The target was the FlgN protein from Hathewaya, or possibly one domain of it. The site was a mostly helical surface with charged and hydrophobic side chains side by side, and the binder was a nanobody, numbered here sequentially along its chain. Structures and changes in binding were all computed, and none was measured.

Target sequence: MKEKLKDVLQREKGIFKELLGLLEEQHIFIVKNKSFDLESILEKIGDKNKEVAKIELERRSHLGDESMLDFVKRSEDEELELLYRDVKKLVYELKLQKETNETLVKQSLVFTNQLLNLLNPSKTNLKTYNSIGKVTR

Starting nanobody: QVQLVESGGGLVQPGRSLRLSCAASGYDISYRPMAWYRQAPGKQRELVASILSEDRLDYADSVKGRFTISRDNGKNTVYLQMNSLKPEDTAVYYCNVEARNYWGQGTQVTVSS

In silico complex, binder last:
Amino acid sequence: MKEKLKDVLQREKGIFKELLGLLEEQHIFIVKNKSFDLESILEKIGDKNKEVAKIELERRSHLGDESMLDFVKRSEDEELELLYRDVKKLVYELKLQKETNETLVKQSLVFTNQLLNLLNPSKTNLKTYNSIGKVTR
Amino acid sequence: QVQLVESGGGLVQPGRSLRLSCAASGYDISYRPMAWYRQAPGKQRELVASILSEDRLDYADSVKGRFTISRDNGKNTVYLQMNSLKPEDTAVYYCNVEARNYWGQGTQVTVSS
């Protein structure tokens, strides 16, 4: 059981490192306005997210109803604890980079809409929603 | 506590080779965008080479075919192999973490007779 979870966490750590690199590359392409590269990187990120979903399902299949935290605590296994801590740190870094990229995209769309309004003010389109990152509420 | 340390610069004759190294500490370079930039006296800093996710490589036109960027994740180190050096390659070369604001102190490369 715990050896299978160590293997899953090692593989998950690798997948998360690869995803972080793709999100950092996305950041670069947003900042440098590389539109064609942005389309390609989105496909790669999507494929990596499918890998994340698969490894997360595998991890859950080994844990059943028990939380990963509770299993790590009761295992008293230092290697498993370090792997879990490393994965949690990567999740935090991924969240931060994803949020950064989303903010940059929102700012780019706001600027573009402002420029379009200046160039064609009679067609300011209130139904044309500045919708990057709008949360449904 | 991120530190980038460049090494391998020096004075060489035209047509010779140098290999620059950038050792990173406090930052895991695996799969993450890394780059080499250079700045000649009186010029703007320019991109020389980058290595991106999945080891996708990009080079300035002026160095294509002569320079090769690579990395060794086990040593947490990025390299720039510079072949067929020309006087116009004379500059301070900087290692850079592309997605962050981390720079090394630079290493001087001088190509002169």

At the start, CDR1 lay along the target from K17 to I28, CDR2 reached its E25, F29, D37 and K44, and CDR3 met its E24, I28, K32 and Q97. Each design was made from, and compared with, the best so far, called the working design.

## Design 1

Upon S53->G, the complex was predicted to form about as readily. In CDR2, serine had touched target L22 and hydrogen-bonded to target E25 through both side chain and backbone. Glycine kept only the backbone bond, suggesting that the side chain contributed little. S53 stayed.

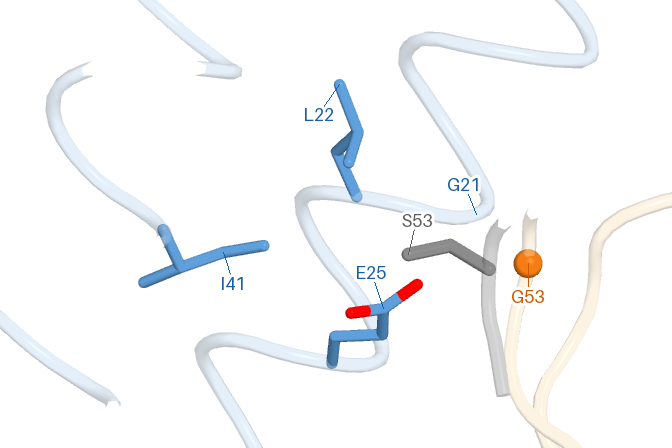
S53->G near target G21, L22, E25 and I41, with the old side chain gray, the new one orange and target residues blue. These views use one predicted model apiece and draw its polar contacts as dashes; the discussion ignores those that don't recur across predictions.

## Design 2

The predicted affinity with A99->V exceeded that of the starting nanobody. Alanine in CDR3 had reached only target E24, whereas valine also lay against H27 and I28. The added nonpolar contact probably outweighed the loss of binder E98's salt bridge to target K32 and binder P33's contact with target E25. This became the working design.

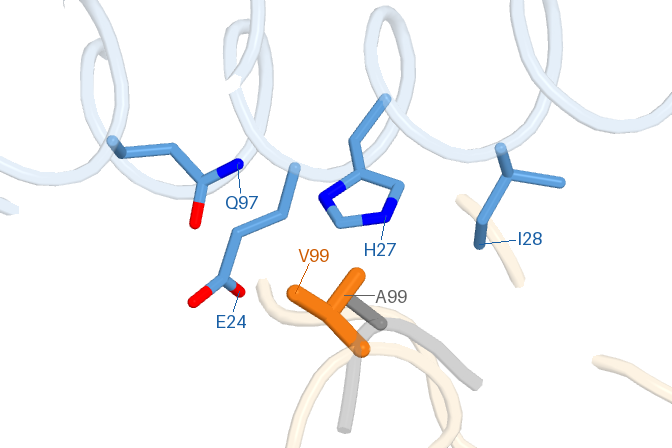
A99->V beside target E24, H27, I28 and Q97.

## Design 3

Tried Y31->F/L52->Y; binding rose, per the model. In CDR1, phenylalanine rested on target K17 and E18 as tyrosine had. In CDR2, Y52 added target I28 to leucine's contacts with E25 and F29, plausibly because a flat ring covered more of that patch.

Binder S53 also gained contact with target G21 and hydrogen bonds to E25, while salt bridges from binder R32 and D55 to target E93 and K44 disappeared. Neither mutation was isolated, and both were carried forward.

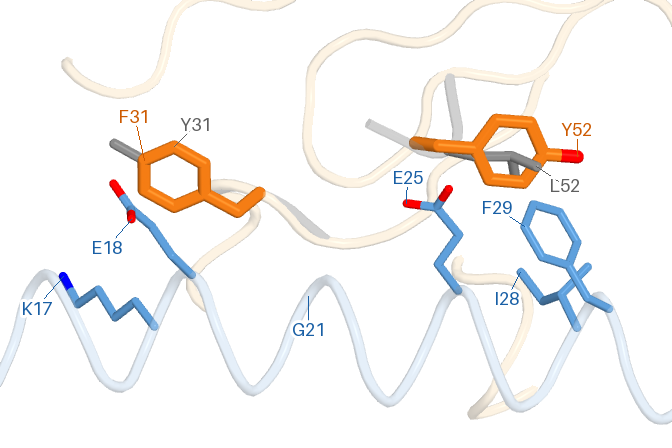
Y31->F/L52->Y with target K17, E18, G21, E25, I28 and F29.

## Design 4

As I read the prediction, Y52->W was a loss for binding. Tryptophan touched the same target residues, E25, I28 and F29, but binder R56 came off F29 while binder P33 regained E25. The bulkier ring may have crowded its neighbor. Y52 stayed.

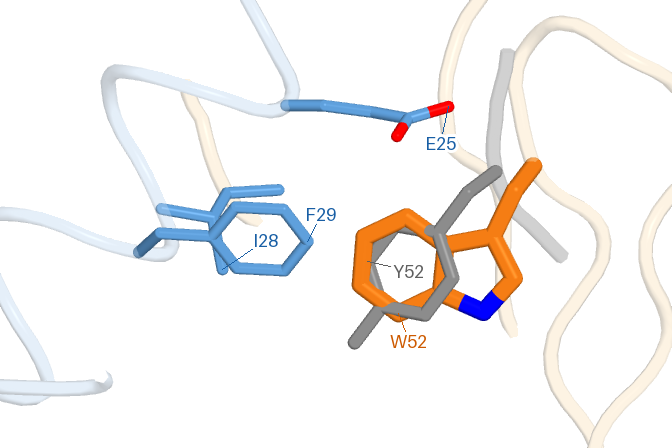
Y52->W against target E25, I28 and F29.

## Design 5

Y52->I/E98->F/V99->A appeared highly detrimental to predicted binding. Isoleucine still reached tyrosine's partners, and F98 in CDR3 traded a salt bridge with target K32 for packing against it. A99 gave up target H27 and I28, and binder S53 lost its hydrogen bonds to target E25. Reversing the earlier valine gain probably accounted for part of the drop. None was kept.

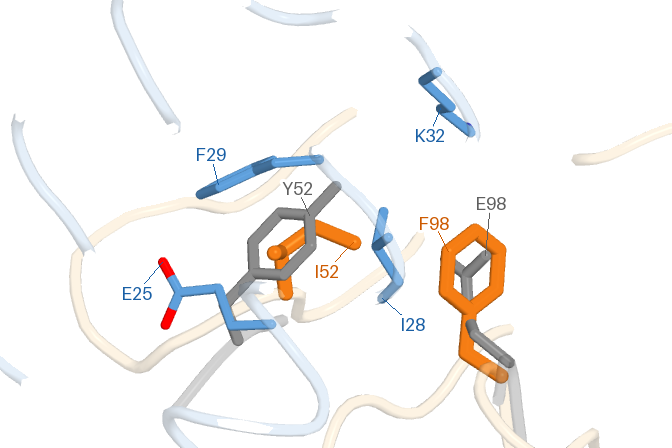
Y52->I and E98->F near target E25, I28, F29 and K32.

## Design 6

With F31->Y/R56->I/R100->L in this binder, modelled binding went far down. The nanobody adopted a different pose, with Y31 against target K95, K98, E99 and E102, L100 on target V91 and Y92, and I56 hardly in contact. The arginines had formed salt bridges with target E25 and E24, so removing both may have cost the binder its hold on that acidic stretch. The set was dropped.

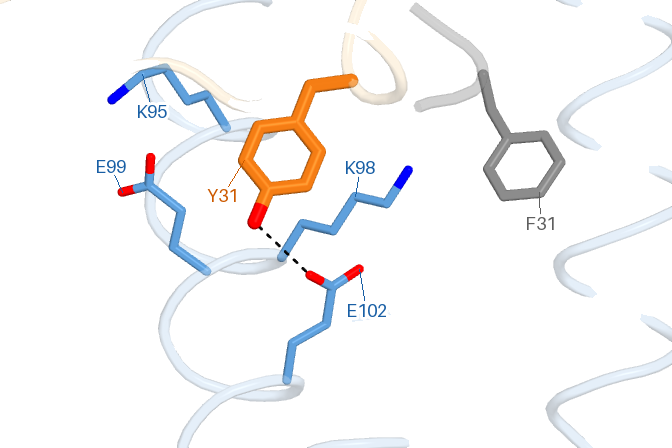
F31->Y near target K95, K98, E99 and E102, with the old binder laid onto the new pose.

## Design 7

Upon Y52->I/S53->V/V99->L, the complex was predicted to form far less readily. No reliable pose emerged, so there were no new contacts to read. The mutations removed a ring and a hydroxyl beside target E25 and lengthened the side chain facing target H27, but their effects could not be separated. The working design stood.

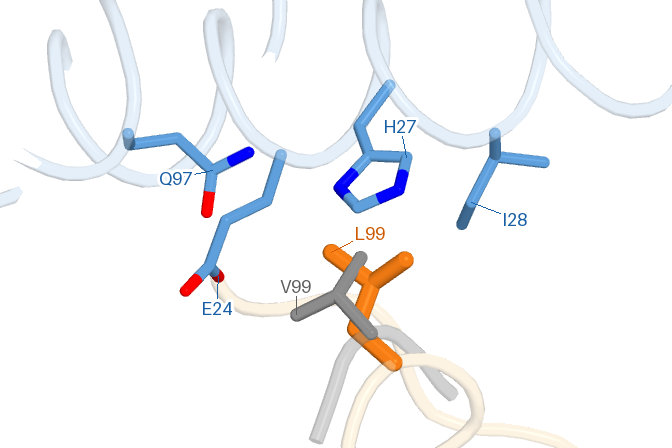
V99->L with target E24, H27, I28 and Q97.

## Design 8

The predicted affinity with D58->E roughly equalled that of the working design. Both acids in this CDR2 position formed a salt bridge with K34, in a target loop, and the flexible lysine probably accommodated either length. D58 was retained.

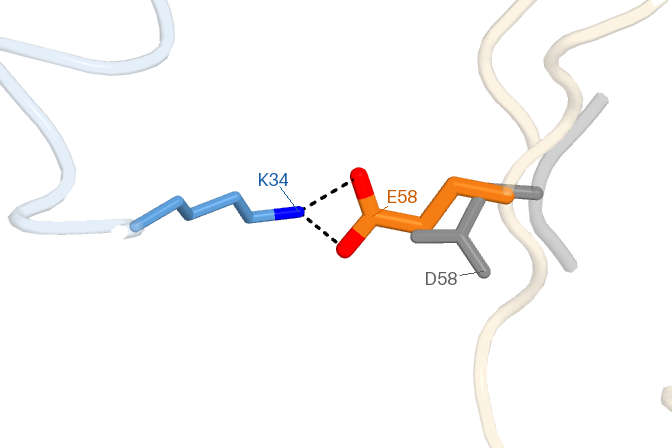
D58->E beside target K34.

## Design 9

Tried P33->Y; binding dropped steeply, per the model. Proline in CDR1 had sat against target E24 and I28, and with tyrosine the binder could not be placed with confidence. A large ring may not have fitted so close to the helix. P33 stayed.

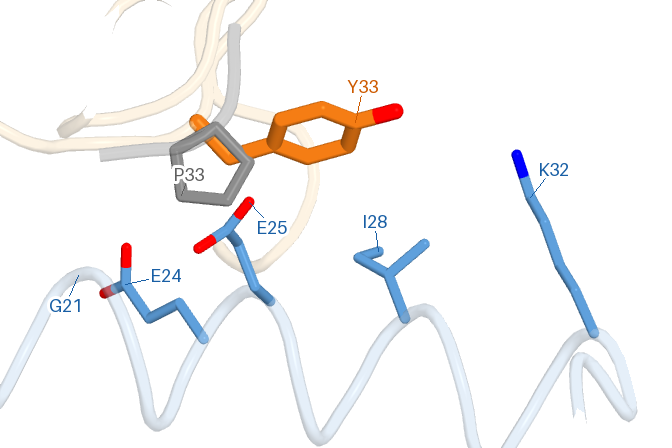
P33->Y among target G21, E24, E25, I28 and K32.

## Design 10

To my eye, P33->K was a large loss for predicted binding. Lysine might have paired with target E24 or E25, yet no dependable pose was found. Together with the tyrosine result, this suggested a need for proline's compact size, its rigid backbone, or both. P33 again stayed.

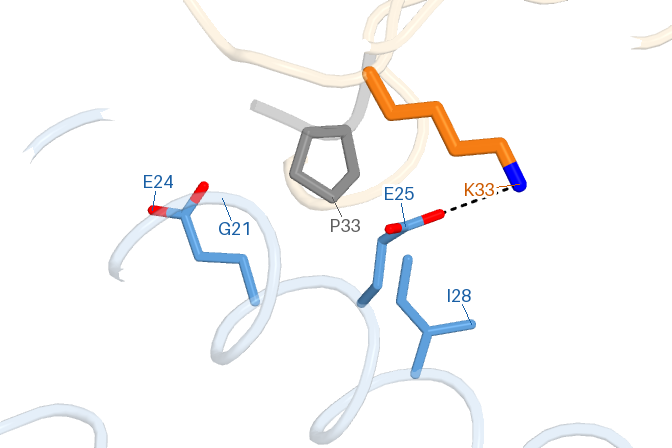
P33->K near target G21, E24, E25 and I28.

## Design 11

Y52->R/R100->Q appeared severely detrimental to modelled binding, and the pose was left uncertain. The pair replaced the ring on target I28 and F29 with a charged side chain, and removed the charge that had paired with target E24. Either could have mattered, and neither was kept.

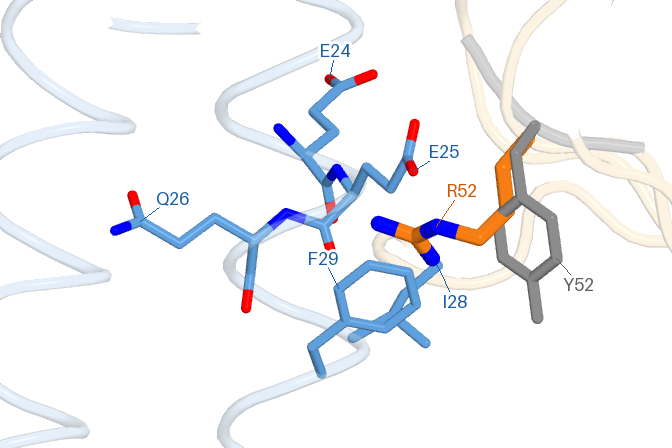
Y52->R near target E24, E25, Q26, I28 and F29, with the variant laid onto the earlier design's pose.

## Design 12

With R56->K, predicted binding stayed about where it was. Arginine in CDR2 had paired with target E25 and leaned on F29, close to the like charge of K44. Lysine paired with target D37 instead, so one salt bridge seemed to stand in for another. R56 remained.

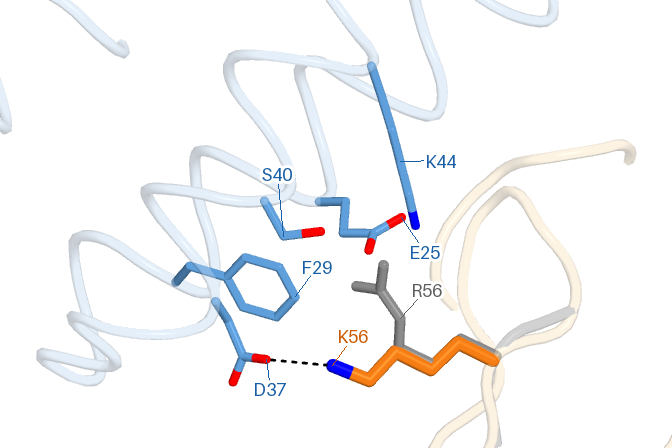
R56->K among target E25, F29, D37, S40 and K44.

## Design 13

Upon E54->G/D58->E/E98->K, the complex was predicted to form more readily. G54 in CDR2 gave up a salt bridge with target K44, and E58 kept the one with K34. K98 still lay on target I28, but put a like charge beside K32 where there had been a salt bridge. Binder R32 regained target E93, while binder R100 lost target E24 and Q97.

These contacts did not explain the gain. D58->E alone had been neutral, which pointed toward the other mutations without separating them. All three entered the working design.

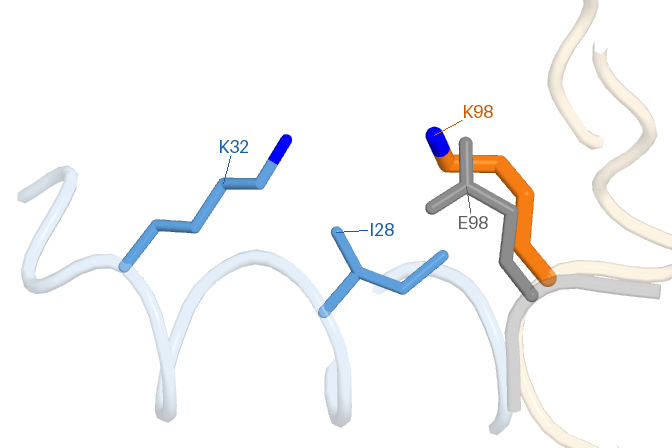
E98->K beside target I28 and K32.

## Design 14

The predicted affinity with Y52->I/R56->I/V99->A trailed far behind that of the working design. I52 held only target E25, I56 lost F29 and the salt bridge arginine had by then formed with D37, and A99 held only E24. Binder E58 also parted from target K34. Uncovering so much of the hydrophobic patch was a likely cause, and the set was discarded.

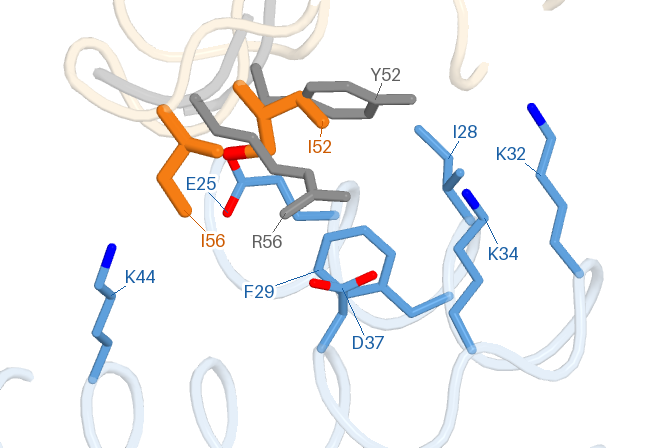
Y52->I and R56->I with target E25, I28, F29, K32, K34, D37 and K44.

## Design 15

Tried F31->Y; binding held about steady, per the model. Either ring lay on target K17 and E18, so the hydroxyl seemed unimportant. In hindsight, L52->Y was the likelier source of the gain in design 3. F31 stayed.

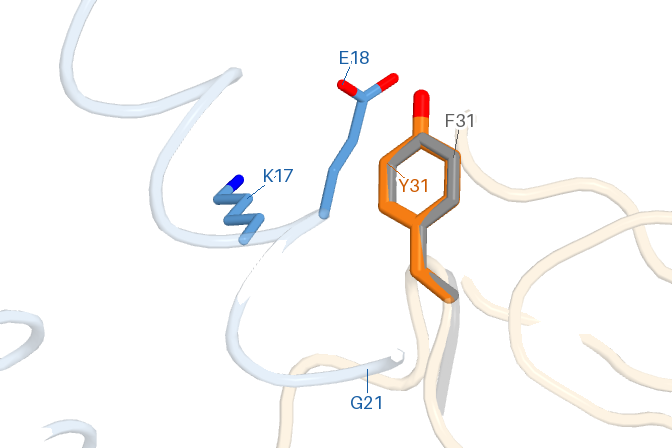
F31->Y beside target K17, E18 and G21.

## Design 16

The way I saw it, Y52->I/V99->A was a heavy loss for predicted binding. These positions no longer touched target H27, I28 or F29, and binder R56 and E58 came away from target F29 and K34. Binder R100 recovered its bonds to target E24 and Q97, but that did not compensate. The drop with R56 still present again implicated the packing at 52 and 99. Neither mutation was kept.

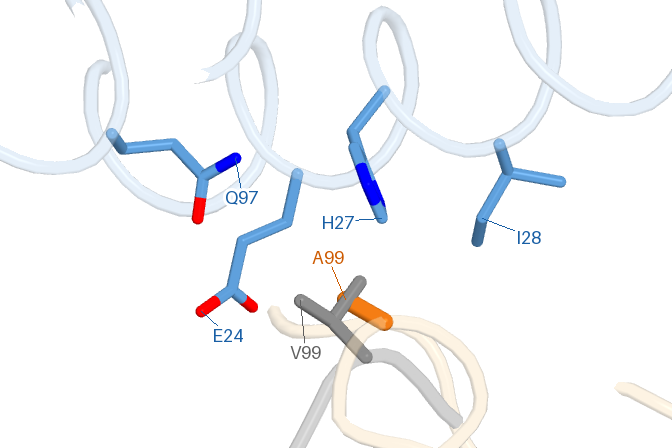
V99->A with target E24, H27, I28 and Q97.

## What the predictions favored

Design 13 was the best overall, carrying Y31->F/L52->Y/E54->G/D58->E/E98->K/A99->V. It had a confidently modelled interface and far better predicted binding than the start.

Final nanobody: QVQLVESGGGLVQPGRSLRLSCAASGYDISFRPMAWYRQAPGKQRELVASIYSGDRLEYADSVKGRFTISRDNGKNTVYLQMNSLKPEDTAVYYCNVKVRNYWGQGTQVTVSS

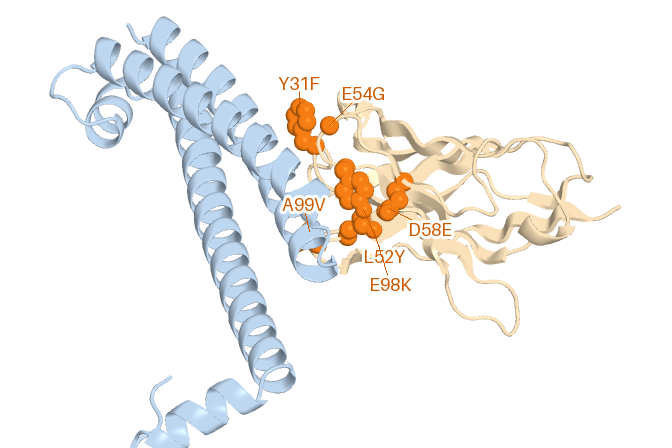
The whole final complex, with the target pale blue, the binder pale orange and side chains that differ from the start as orange spheres.

The predictions favored close coverage of target H27, I28 and F29, with valine at binder position 99, tyrosine at 52 and proline at 33. Either phenylalanine or tyrosine at 31 suited target K17 and E18, and serine or glycine at 53 sat comfortably by target E25.

Around that core, a basic side chain at binder 56 met target E25 or D37, and either acid at 58 met target K34. Binder D28 paired with target K17, and binder R32 with target E24 and E93, though neither position was varied. Salt bridges from binder 54, 98 and 100 were absent from the best design and seemed dispensable.

The changes to avoid were long or bulky side chains at binder 33, tryptophan at 52 and a return to alanine at 99. Isoleucine or arginine at 52, isoleucine at 56 and uncharged residues at 100 also accompanied large predicted losses, though only ever in combination with other mutations.